# Shaping a nanobody against an NAD-binding protein

The target, an NAD-binding protein from Alphaproteobacteria or one domain of it: MGQMVKVINNLMSVTALSIASEALVLATKAGLDPDILIEIVNSGSGSSNATMTKIPKFVLTRSFDFGFSIGLSAKDIRLCLEESDALGVPMIVGGAVRQLLTVAKSDLGADADLTEIIKPIEDWAGVTVAGGKARG

The starting binder, a nanobody: DVQLVESGGGLVQAGGSLGLSCAASGTDISEKRMGWYRQAPGKQREMVATSYADVLSIYADSAKGRFTISRDNAKNTVYLQMNSLKPEDTAVYYCNYRRYTSKGEFEDYWGQGTQVTVSS

Modelled complex:
């Protein structure tokens, strides 16, 4: 029961990071300042632990030192989705997140920091998401 | 050691088709990023297609709709099917495997390349 709560929490956490990463790439491609976007999002209903902590601390700074690997996250998400299938709970959004993690793992390797999942998305769009301090 | 061996190149008339193969050894490609690149005389090597495991394939604009990357994981082989070939597709085609080796760094493995020549 504790293991189930952990993998559900991790699925929800990675989902928030995944969609925030895509949104930041979109916003940057559209010419928006990612610092300003995150500030606005955190004042509204789009806020999440990812937009409040992981993004400003590890992504906008480009430090990517959150300390949890893509490989461990991909394993947790796979286990969560296997259990959801066994219990008859279809997971459309979770399935898409698992696919993004598989892509990121194939690109960056299992040991890459989880916050680096933005990097393949950046590559596809041809932009780099960075806060004003990281832009230098 | 990782080795990539391309085959299937040759001379083809414009509008024709050609299938390239890349046999990999020394690594299991099933969960890896594999790709096809090309280099025309006097130009930089450029991405043609990238396959991320069996989940996603990304193509250069010049290849979209004409080329298809695929893989047979049981044979540890990557393919590039090239249709509607144009003279501008003339190049040496290289199979690629990219491997993460340390913090923020990765290594590219290349085959020896296979020549594709498209005559007008």
């Amino acid at each position: 029961m504790g293991q189930m709560v952990k993998v559900i929490n991790n699925l929800m956490s990675v989902t928030a990071l995944s969609i925030a990463s895509e949104a930041l790439v979109l916003a940057t491609k559209a010419g928006l300042d990612p610092d300003i976007l995150i500030e606005i999002v955190n004042s509204g209903s789009g806020s999440s632990n990812a937009t409040m902590t992981k993004i400003p601390k590890f992504v906008l700074t480009r430090s990517f030192d959150f300390g949890f690997s893509i490989g461990l996250s991909a394993k947790d998400i796979r286990l969560c989705l296997e259990e959801s299938d066994a219990l008859g709970v279809p997971m459309i959004v979770g399935g898409a997140v698992r696919q993004l993690l598989t892509v990121a793992k194939s690109d960056l390797g299992a040991d890459a920091d989880l916050t680096e999942i933005i990097k393949p998305i950046e590559d596809w769009a041809g932009v780099t998401v960075a806060g004003g301090k990281a832009r230098g | 050691d990782v080795q990539l061996v391309e085959s299937g190149g040759g001379l083809v008339q414009a509008g024709g088709s050609l299938g390239l193969s890349c046999a990999a050894s020394g690594t299991d490609i099933s969960e890896k990023r594999m790709g096809w690149y090309r280099q025309a005389p006097g130009k930089q090597r450029e991405m043609v297609a990238t396959s991320y495991a069996d989940v996603l394939s990304i193509y250069a604009d010049s290849a979209k709709g004409r080329f298809t990357i695929s893989r047979d994981n049981a044979k540890n082989t990557v393919y590039l099917q090239m249709n509607s070939l144009k003279p501008e597709d003339t190049a040496v085609y290289y199979c690629n495997y990219r491997r993460y080796t340390s913090k923020g760094e990765f290594e590219d493995y290349w085959g020896q390349g296979t020549q594709v020549t498209v005559s007008s």

The site is largely helical. The target's Val103, Leu108 and Trp124 offer nonpolar surface, with charged residues such as Lys105, Asp107 and Glu116 nearby. The binder meets it with all three CDR loops. Numbering runs sequentially along each chain and follows no antibody scheme.

All binding verdicts here are computed from predicted structures, and nothing is measured. Each variant is built on the baseline, the best design so far, and compared with it.

## 1. V55Y and I58L

In CDR2, the binder's Val55 packs against target Gln99, Thr102 and Val103, and its Ile58 against target Trp124. Per the model, these edits probably impair recognition severely, so the baseline stays. No reliable pose emerges. Tyrosine may be too bulky to sit against the helix, though either edit could be responsible.

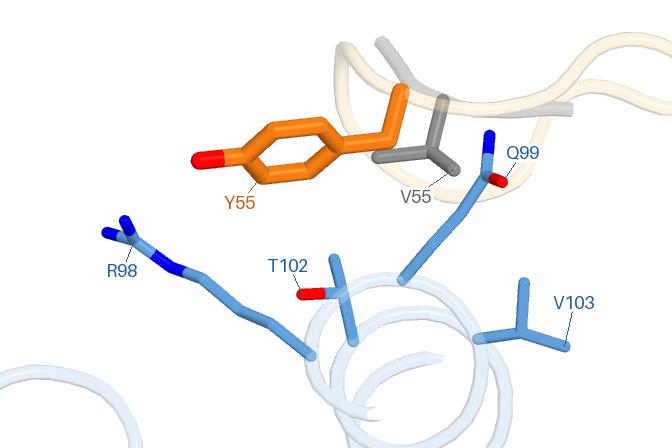
V55Y beside target Gln99, Thr102 and Val103, with the old side chain gray, the new one orange and the target's residues blue. In every panel, a dashed line is a polar contact in that particular model; a bond that most other predictions lack is treated as absent in the text.

## 2. K32A and V55K

The binder's Lys32, in CDR1, only grazes target Ser106, while Val55 rests on the helix around Thr102. Given these edits, the binder is predicted to bind far worse, and both are dropped. The model cannot place it with confidence. A long, charged lysine plausibly suits valine's spot poorly, but its effect is not isolated.

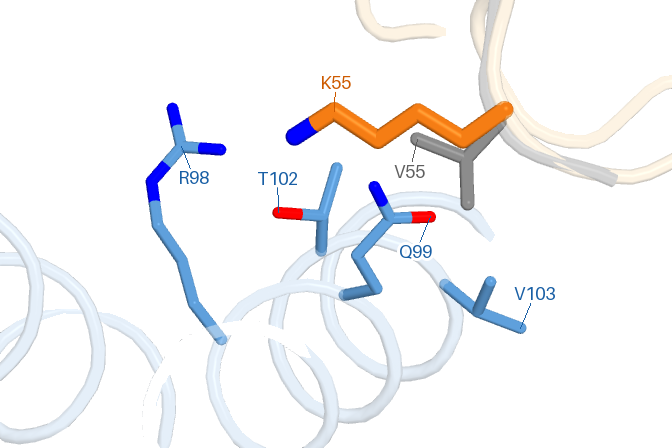
V55K laid onto the earlier pose, near target Gln99, Thr102 and Val103.

## 3. L56I and I58S

The binder's Leu56 packs against target Val103 and Trp124, and Ile58 also leans on Trp124. For this variant, we'd expect binding on par with the baseline's, and the baseline stays. Ile56 keeps both partners, while Ser58 hardly reaches the tryptophan. Small gains elsewhere, including a hydrogen bond from binder Tyr100 to the target's Asp107 backbone, may offset the lost packing.

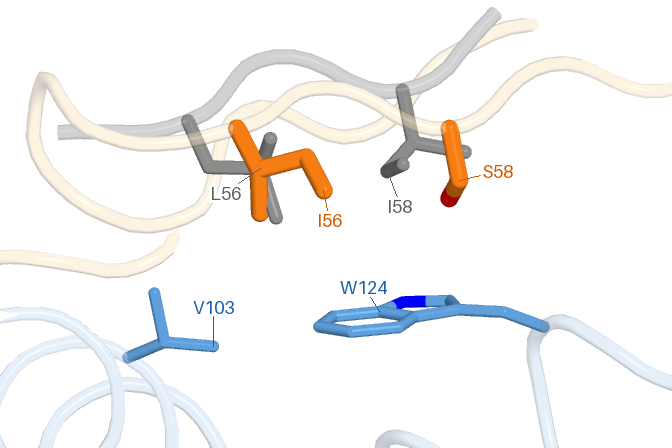
L56I and I58S beside target Val103 and Trp124.

## 4. V55I

This edit adds one carbon to the binder's Val55, which touches target Gln99, Thr102 and Val103. The model suggests that it greatly weakens recognition, and it is discarded. No dependable pose remains. Isoleucine shares valine's branching and hydrophobicity, so the likely explanation is a space too tight for anything larger.

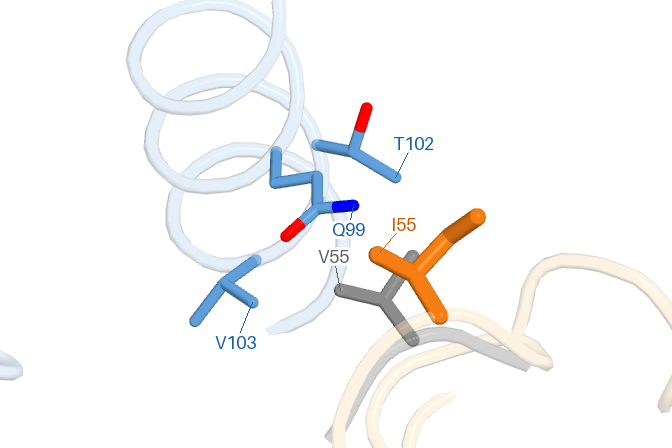
V55I against target Gln99, Thr102 and Val103.

## 5. K32S

The binder's Lys32 makes only glancing contact with target Ser106. With serine there, the binder is predicted to bind no differently, so the baseline is unchanged. Ser32 brushes the same residue. Lysine's length and charge appear to contribute little here.

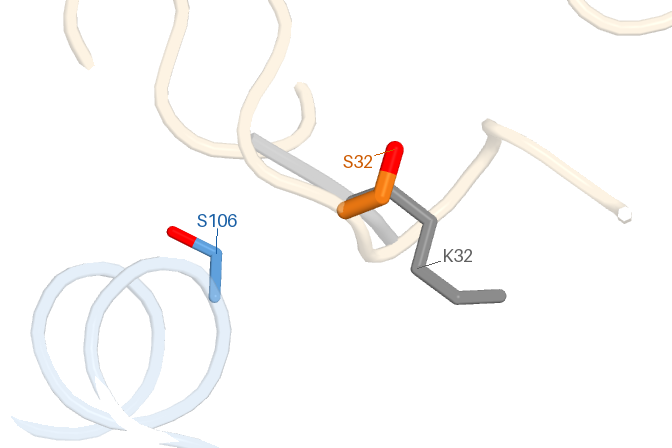
K32S near target Ser106.

## 6. R33V and Y52P

The binder's Arg33 forms a salt bridge with target Asp107. Its Tyr52 packs against target Val103, Asp107 and Trp124, and hydrogen-bonds to the tryptophan. We'd expect this variant to bind much more weakly than the baseline, and it is set aside. Its pose is uncertain. Valine cannot form the salt bridge, and proline lacks the aromatic ring and may distort CDR2, so either could explain the loss.

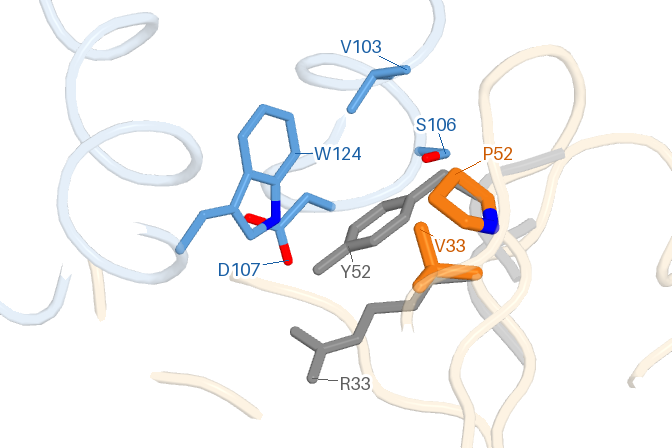
R33V and Y52P laid onto the earlier pose, near target Val103, Asp107 and Trp124.

## 7. A53L and V55H

The binder's Ala53 lightly touches target Thr102 and Ser106, close to where Val55 packs. Per the model, the pair probably damages recognition badly, and neither edit is kept. No convincing complex forms. Both add bulk against the same helix, so crowding is a reasonable guess.

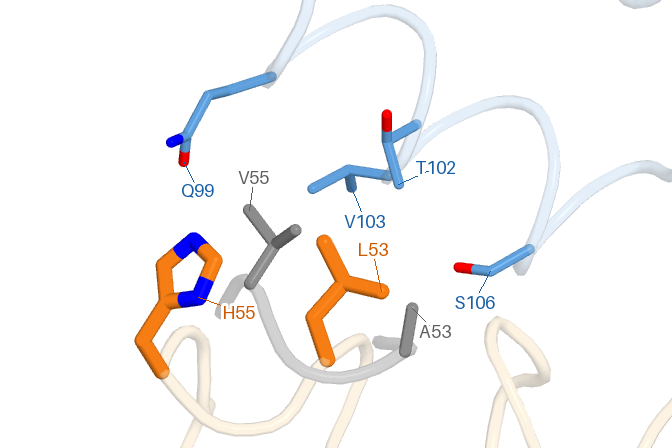
A53L and V55H laid onto the earlier pose, near target Gln99, Thr102, Val103 and Ser106.

## 8. K32R and T101L

The binder's Lys32 skims target Ser106, and Thr101, in CDR3, has no steady partner. With these edits, the binder is predicted to bind better, and the variant becomes the baseline. Arg32 still only skims Ser106, and Leu101 finds no lasting contact. Elsewhere, the backbone of binder Val55 gains a hydrogen bond to target Gln99, while its packing on Val103 is lost. The edited residues' contacts do not explain the gain.

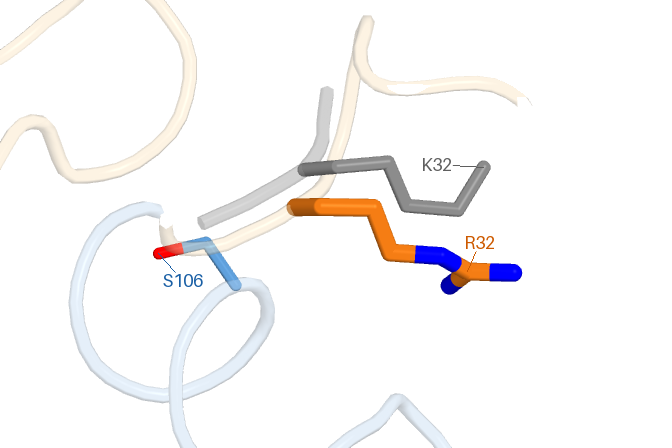
K32R near target Ser106.

## 9. V55I and I58F

The binder's Val55 now packs against target Gln99 and Thr102, with that backbone hydrogen bond, and Ile58 lies on target Trp124. We'd expect binding far weaker than the baseline's, so both edits are dropped. The model settles on no clear pose. V55I alone did the same earlier, so we learn little about phenylalanine.

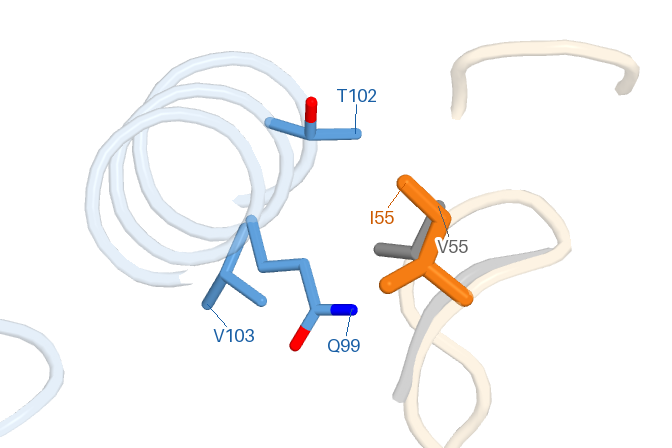
V55I beside target Gln99, Thr102 and Val103.

## 10. I58F and Y100R

The binder's Ile58 contacts target Trp124. In CDR3, its Tyr100 packs against target Leu108 and hydrogen-bonds to Glu116 and Lys119. Per the model, these edits probably enhance recognition, and both are carried forward.

Phe58 keeps the tryptophan contact. Arg100 forms a salt bridge with target Glu116, packs against Ala112 and hydrogen-bonds to the Leu108 backbone. Binder Phe106 now packs against that leucine. The charge pair and the ring-to-ring contact are both plausible contributors.

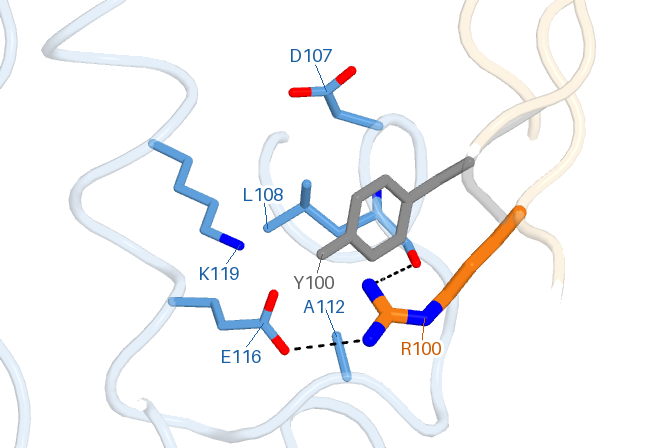
Y100R among target Leu108, Ala112, Glu116 and Lys119.

## 11. R100K

The binder's Arg100 engages target Leu108, Ala112 and Glu116. Given lysine instead, the binder is predicted to bind worse, so arginine stays. Lys100 gives up all three contacts and pairs with target Asp111. Positive charge alone seems insufficient: arginine's longer reach and broad guanidinium group probably let it hold several partners at once.

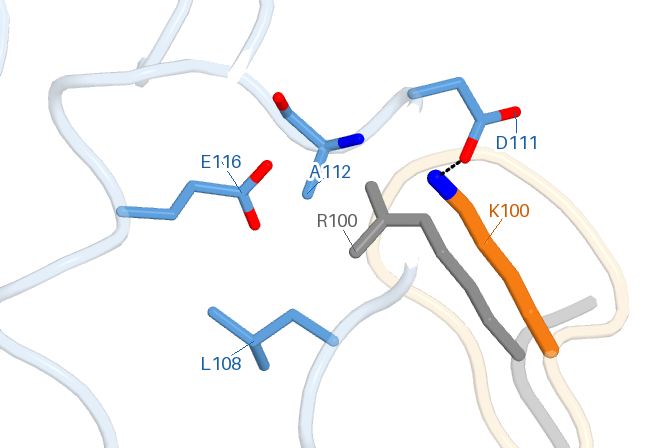
R100K near target Leu108, Asp111, Ala112 and Glu116.

## 12. Y52T

The binder's Tyr52 spans target Val103, Asp107 and Trp124, hydrogen-bonding to the last. For Y52T, we'd expect binding far below the baseline's, and tyrosine is retained. The variant has no trustworthy pose. Threonine keeps a hydroxyl but is probably too short to supply either that bond or the ring's packing.

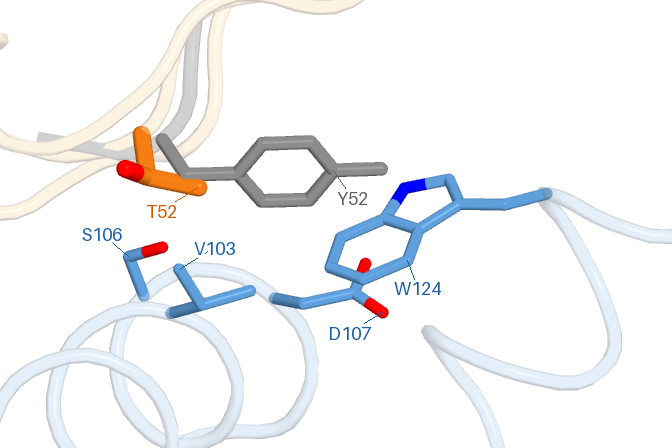
Y52T laid onto the earlier pose, near target Val103, Asp107 and Trp124.

## 13. L56M and F106R

The binder's Leu56 rests on target Val103 and Trp124, and its Phe106 on target Leu108. The model indicates improved recognition, and this variant becomes the baseline.

Met56 keeps leucine's partners. Arg106 still packs against Leu108 and adds salt bridges to target Asp107 and Asp123. Binder Arg98 also pairs with Asp123, and the Gly104 backbone bonds to target Lys119, though Arg100 loses its hydrogen bond to Leu108. Better charge matching is a likely reason, but methionine's share is unknown.

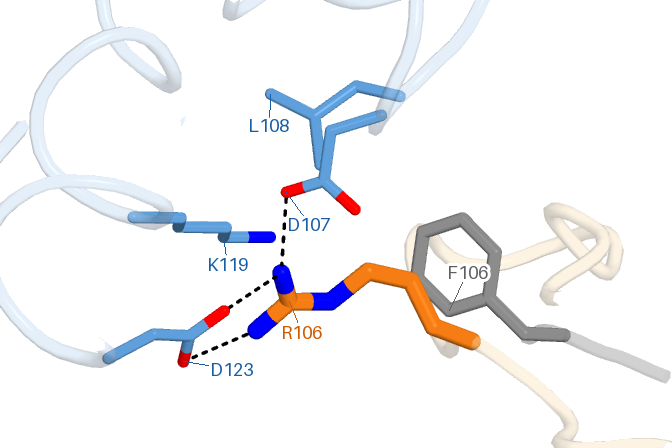
F106R among target Asp107, Leu108, Lys119 and Asp123.

## 14. G104H

The binder's Gly104, in CDR3, hydrogen-bonds through its backbone to target Lys119. With histidine there, the binder is expected to bind better, and the edit is adopted.

His104 itself only brushes target Arg62, but its neighbor, binder Lys103, now packs against target Phe64 and hydrogen-bonds to its backbone. Replacing flexible glycine may favor a loop shape that allows this. The gain comes despite binder Arg100 nearing the like-charged target Lys119, Arg98 losing a salt bridge to Asp107, and Arg106 leaving Leu108.

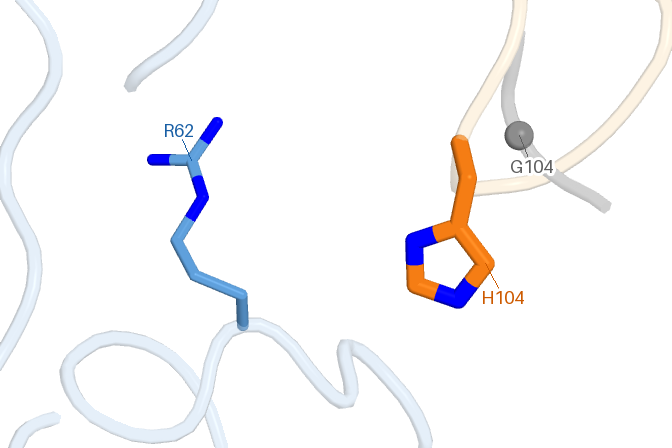
G104H near target Arg62, with the old binder laid onto the new pose.

## 15. Y52W and F58V

The binder's Tyr52 and Phe58 both pack against target Trp124, and the tyrosine also hydrogen-bonds to it and touches Val103 and Asp107. We'd expect much weaker binding than the baseline's, so neither edit survives.

Trp52 keeps the packing and adds target Pro120, but the hydrogen bond disappears, as does the one from binder Val55 to target Gln99. Val58 still touches Trp124. The larger ring may unsettle CDR2, though the smaller residue at 58 could also matter.

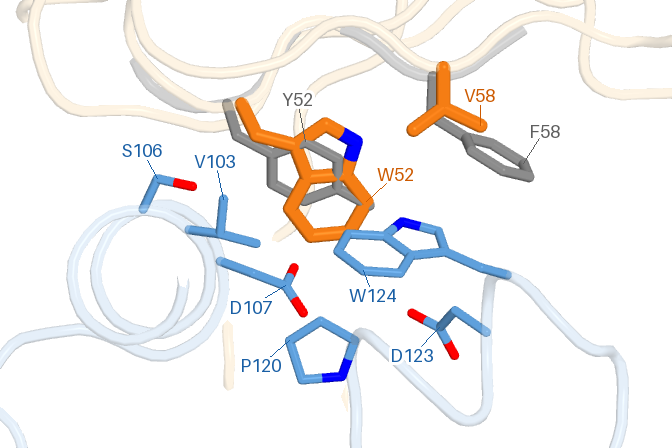
Y52W and F58V beside target Val103, Asp107, Pro120 and Trp124.

## 16. Y52R and R100T

The binder's Tyr52 sits on target Val103, Asp107 and Trp124. Its Arg100 packs against target Leu108, Ala112 and Glu116, forming a salt bridge with the glutamate. Per the model, these edits probably impair recognition heavily, and the baseline stands. No pose is predicted with confidence. Removing an aromatic anchor and a charge pair together leaves the blame unassigned.

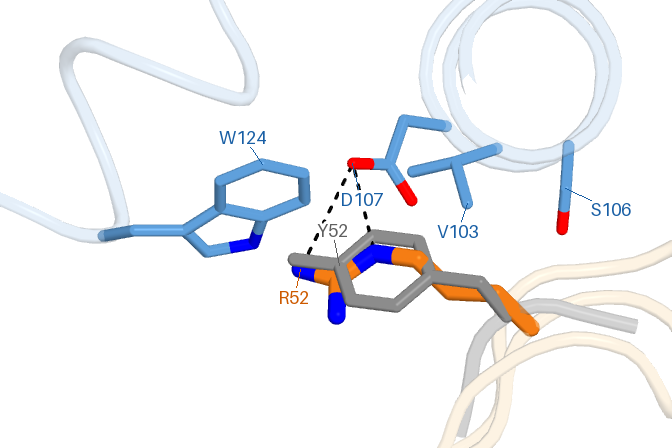
Y52R near target Val103, Asp107 and Trp124.

## 17. R100L

The binder's Arg100 pairs with target Glu116 and packs against Leu108 and Ala112, but lies near the positive Lys119. Given leucine, the binder is predicted to bind far worse, so arginine remains. Leu100 scarcely reaches Leu108 and Ala112, the salt bridge is gone, and binder Lys103 loses target Phe64. Arginine's contacts apparently outweigh any repulsion from Lys119.

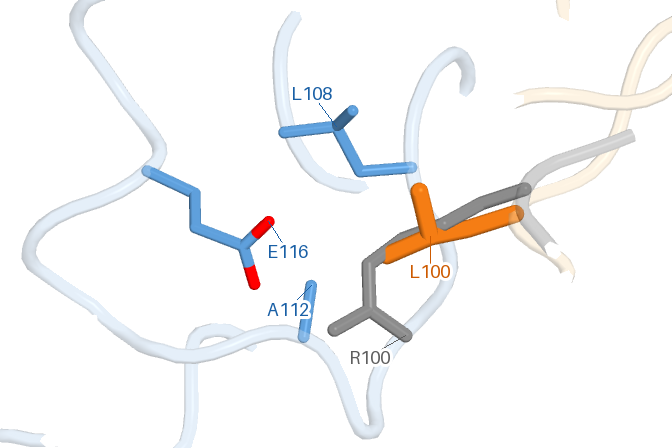
R100L near target Leu108, Ala112 and Glu116.

## 18. F58L and K103D

The binder's Phe58 lies on target Trp124. Its Lys103 packs against target Phe64, hydrogen-bonds to that residue's backbone, and bonds through its own backbone to target Lys119. We'd expect this variant to bind far more weakly than the baseline, and it is not kept.

Leu58 still contacts the tryptophan. Asp103 trades Phe64 for salt bridges to target Arg62 and Lys119, while binder Arg100 and Arg106 lose theirs to target Glu116 and Asp107. The new charge pairs may draw CDR3 out of a better arrangement, although F58L could contribute.

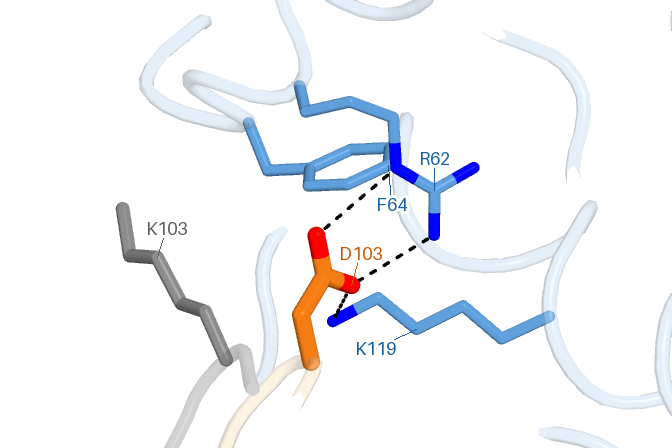
K103D among target Arg62, Phe64 and Lys119, with the old binder laid onto the new pose.

## What this target wants

The best design is variant 14, which carries K32R, L56M, I58F, Y100R, T101L, G104H and F106R. It is predicted to bind far better than the starting nanobody, with a confidently modelled interface.

Its sequence: DVQLVESGGGLVQAGGSLGLSCAASGTDISERRMGWYRQAPGKQREMVATSYADVMSFYADSAKGRFTISRDNAKNTVYLQMNSLKPEDTAVYYCNYRRRLSKHEREDYWGQGTQVTVSS

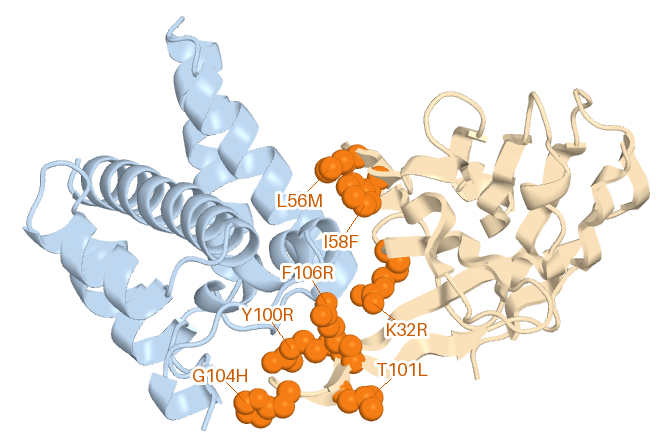
The final complex, with the target pale blue, the binder pale orange and the side chains that differ from the start as orange spheres.

Around target Val103 and Trp124, the predictions favor closely fitted packing from CDR2: tyrosine at binder position 52 for its ring and hydrogen bond, valine at 55, and a nonpolar residue at 56. Phenylalanine suits 58, although serine is tolerated there alongside L56I.

Opposite the target's acidic residues, they favor arginines: binder Arg33 for Asp107, Arg98 for Asp123, Arg106 for both, and Arg100 for Glu116. The evidence is most direct at 100, where lysine and leucine each fall short. Histidine is preferred to glycine at binder position 104, perhaps because it helps Lys103 reach target Phe64. Binder positions 32 and 101 make little direct contact.

The predictions argue against enlarging binder Val55, replacing Tyr52 or Arg100, and adding contacts or salt bridges at the expense of those already holding the loops in place.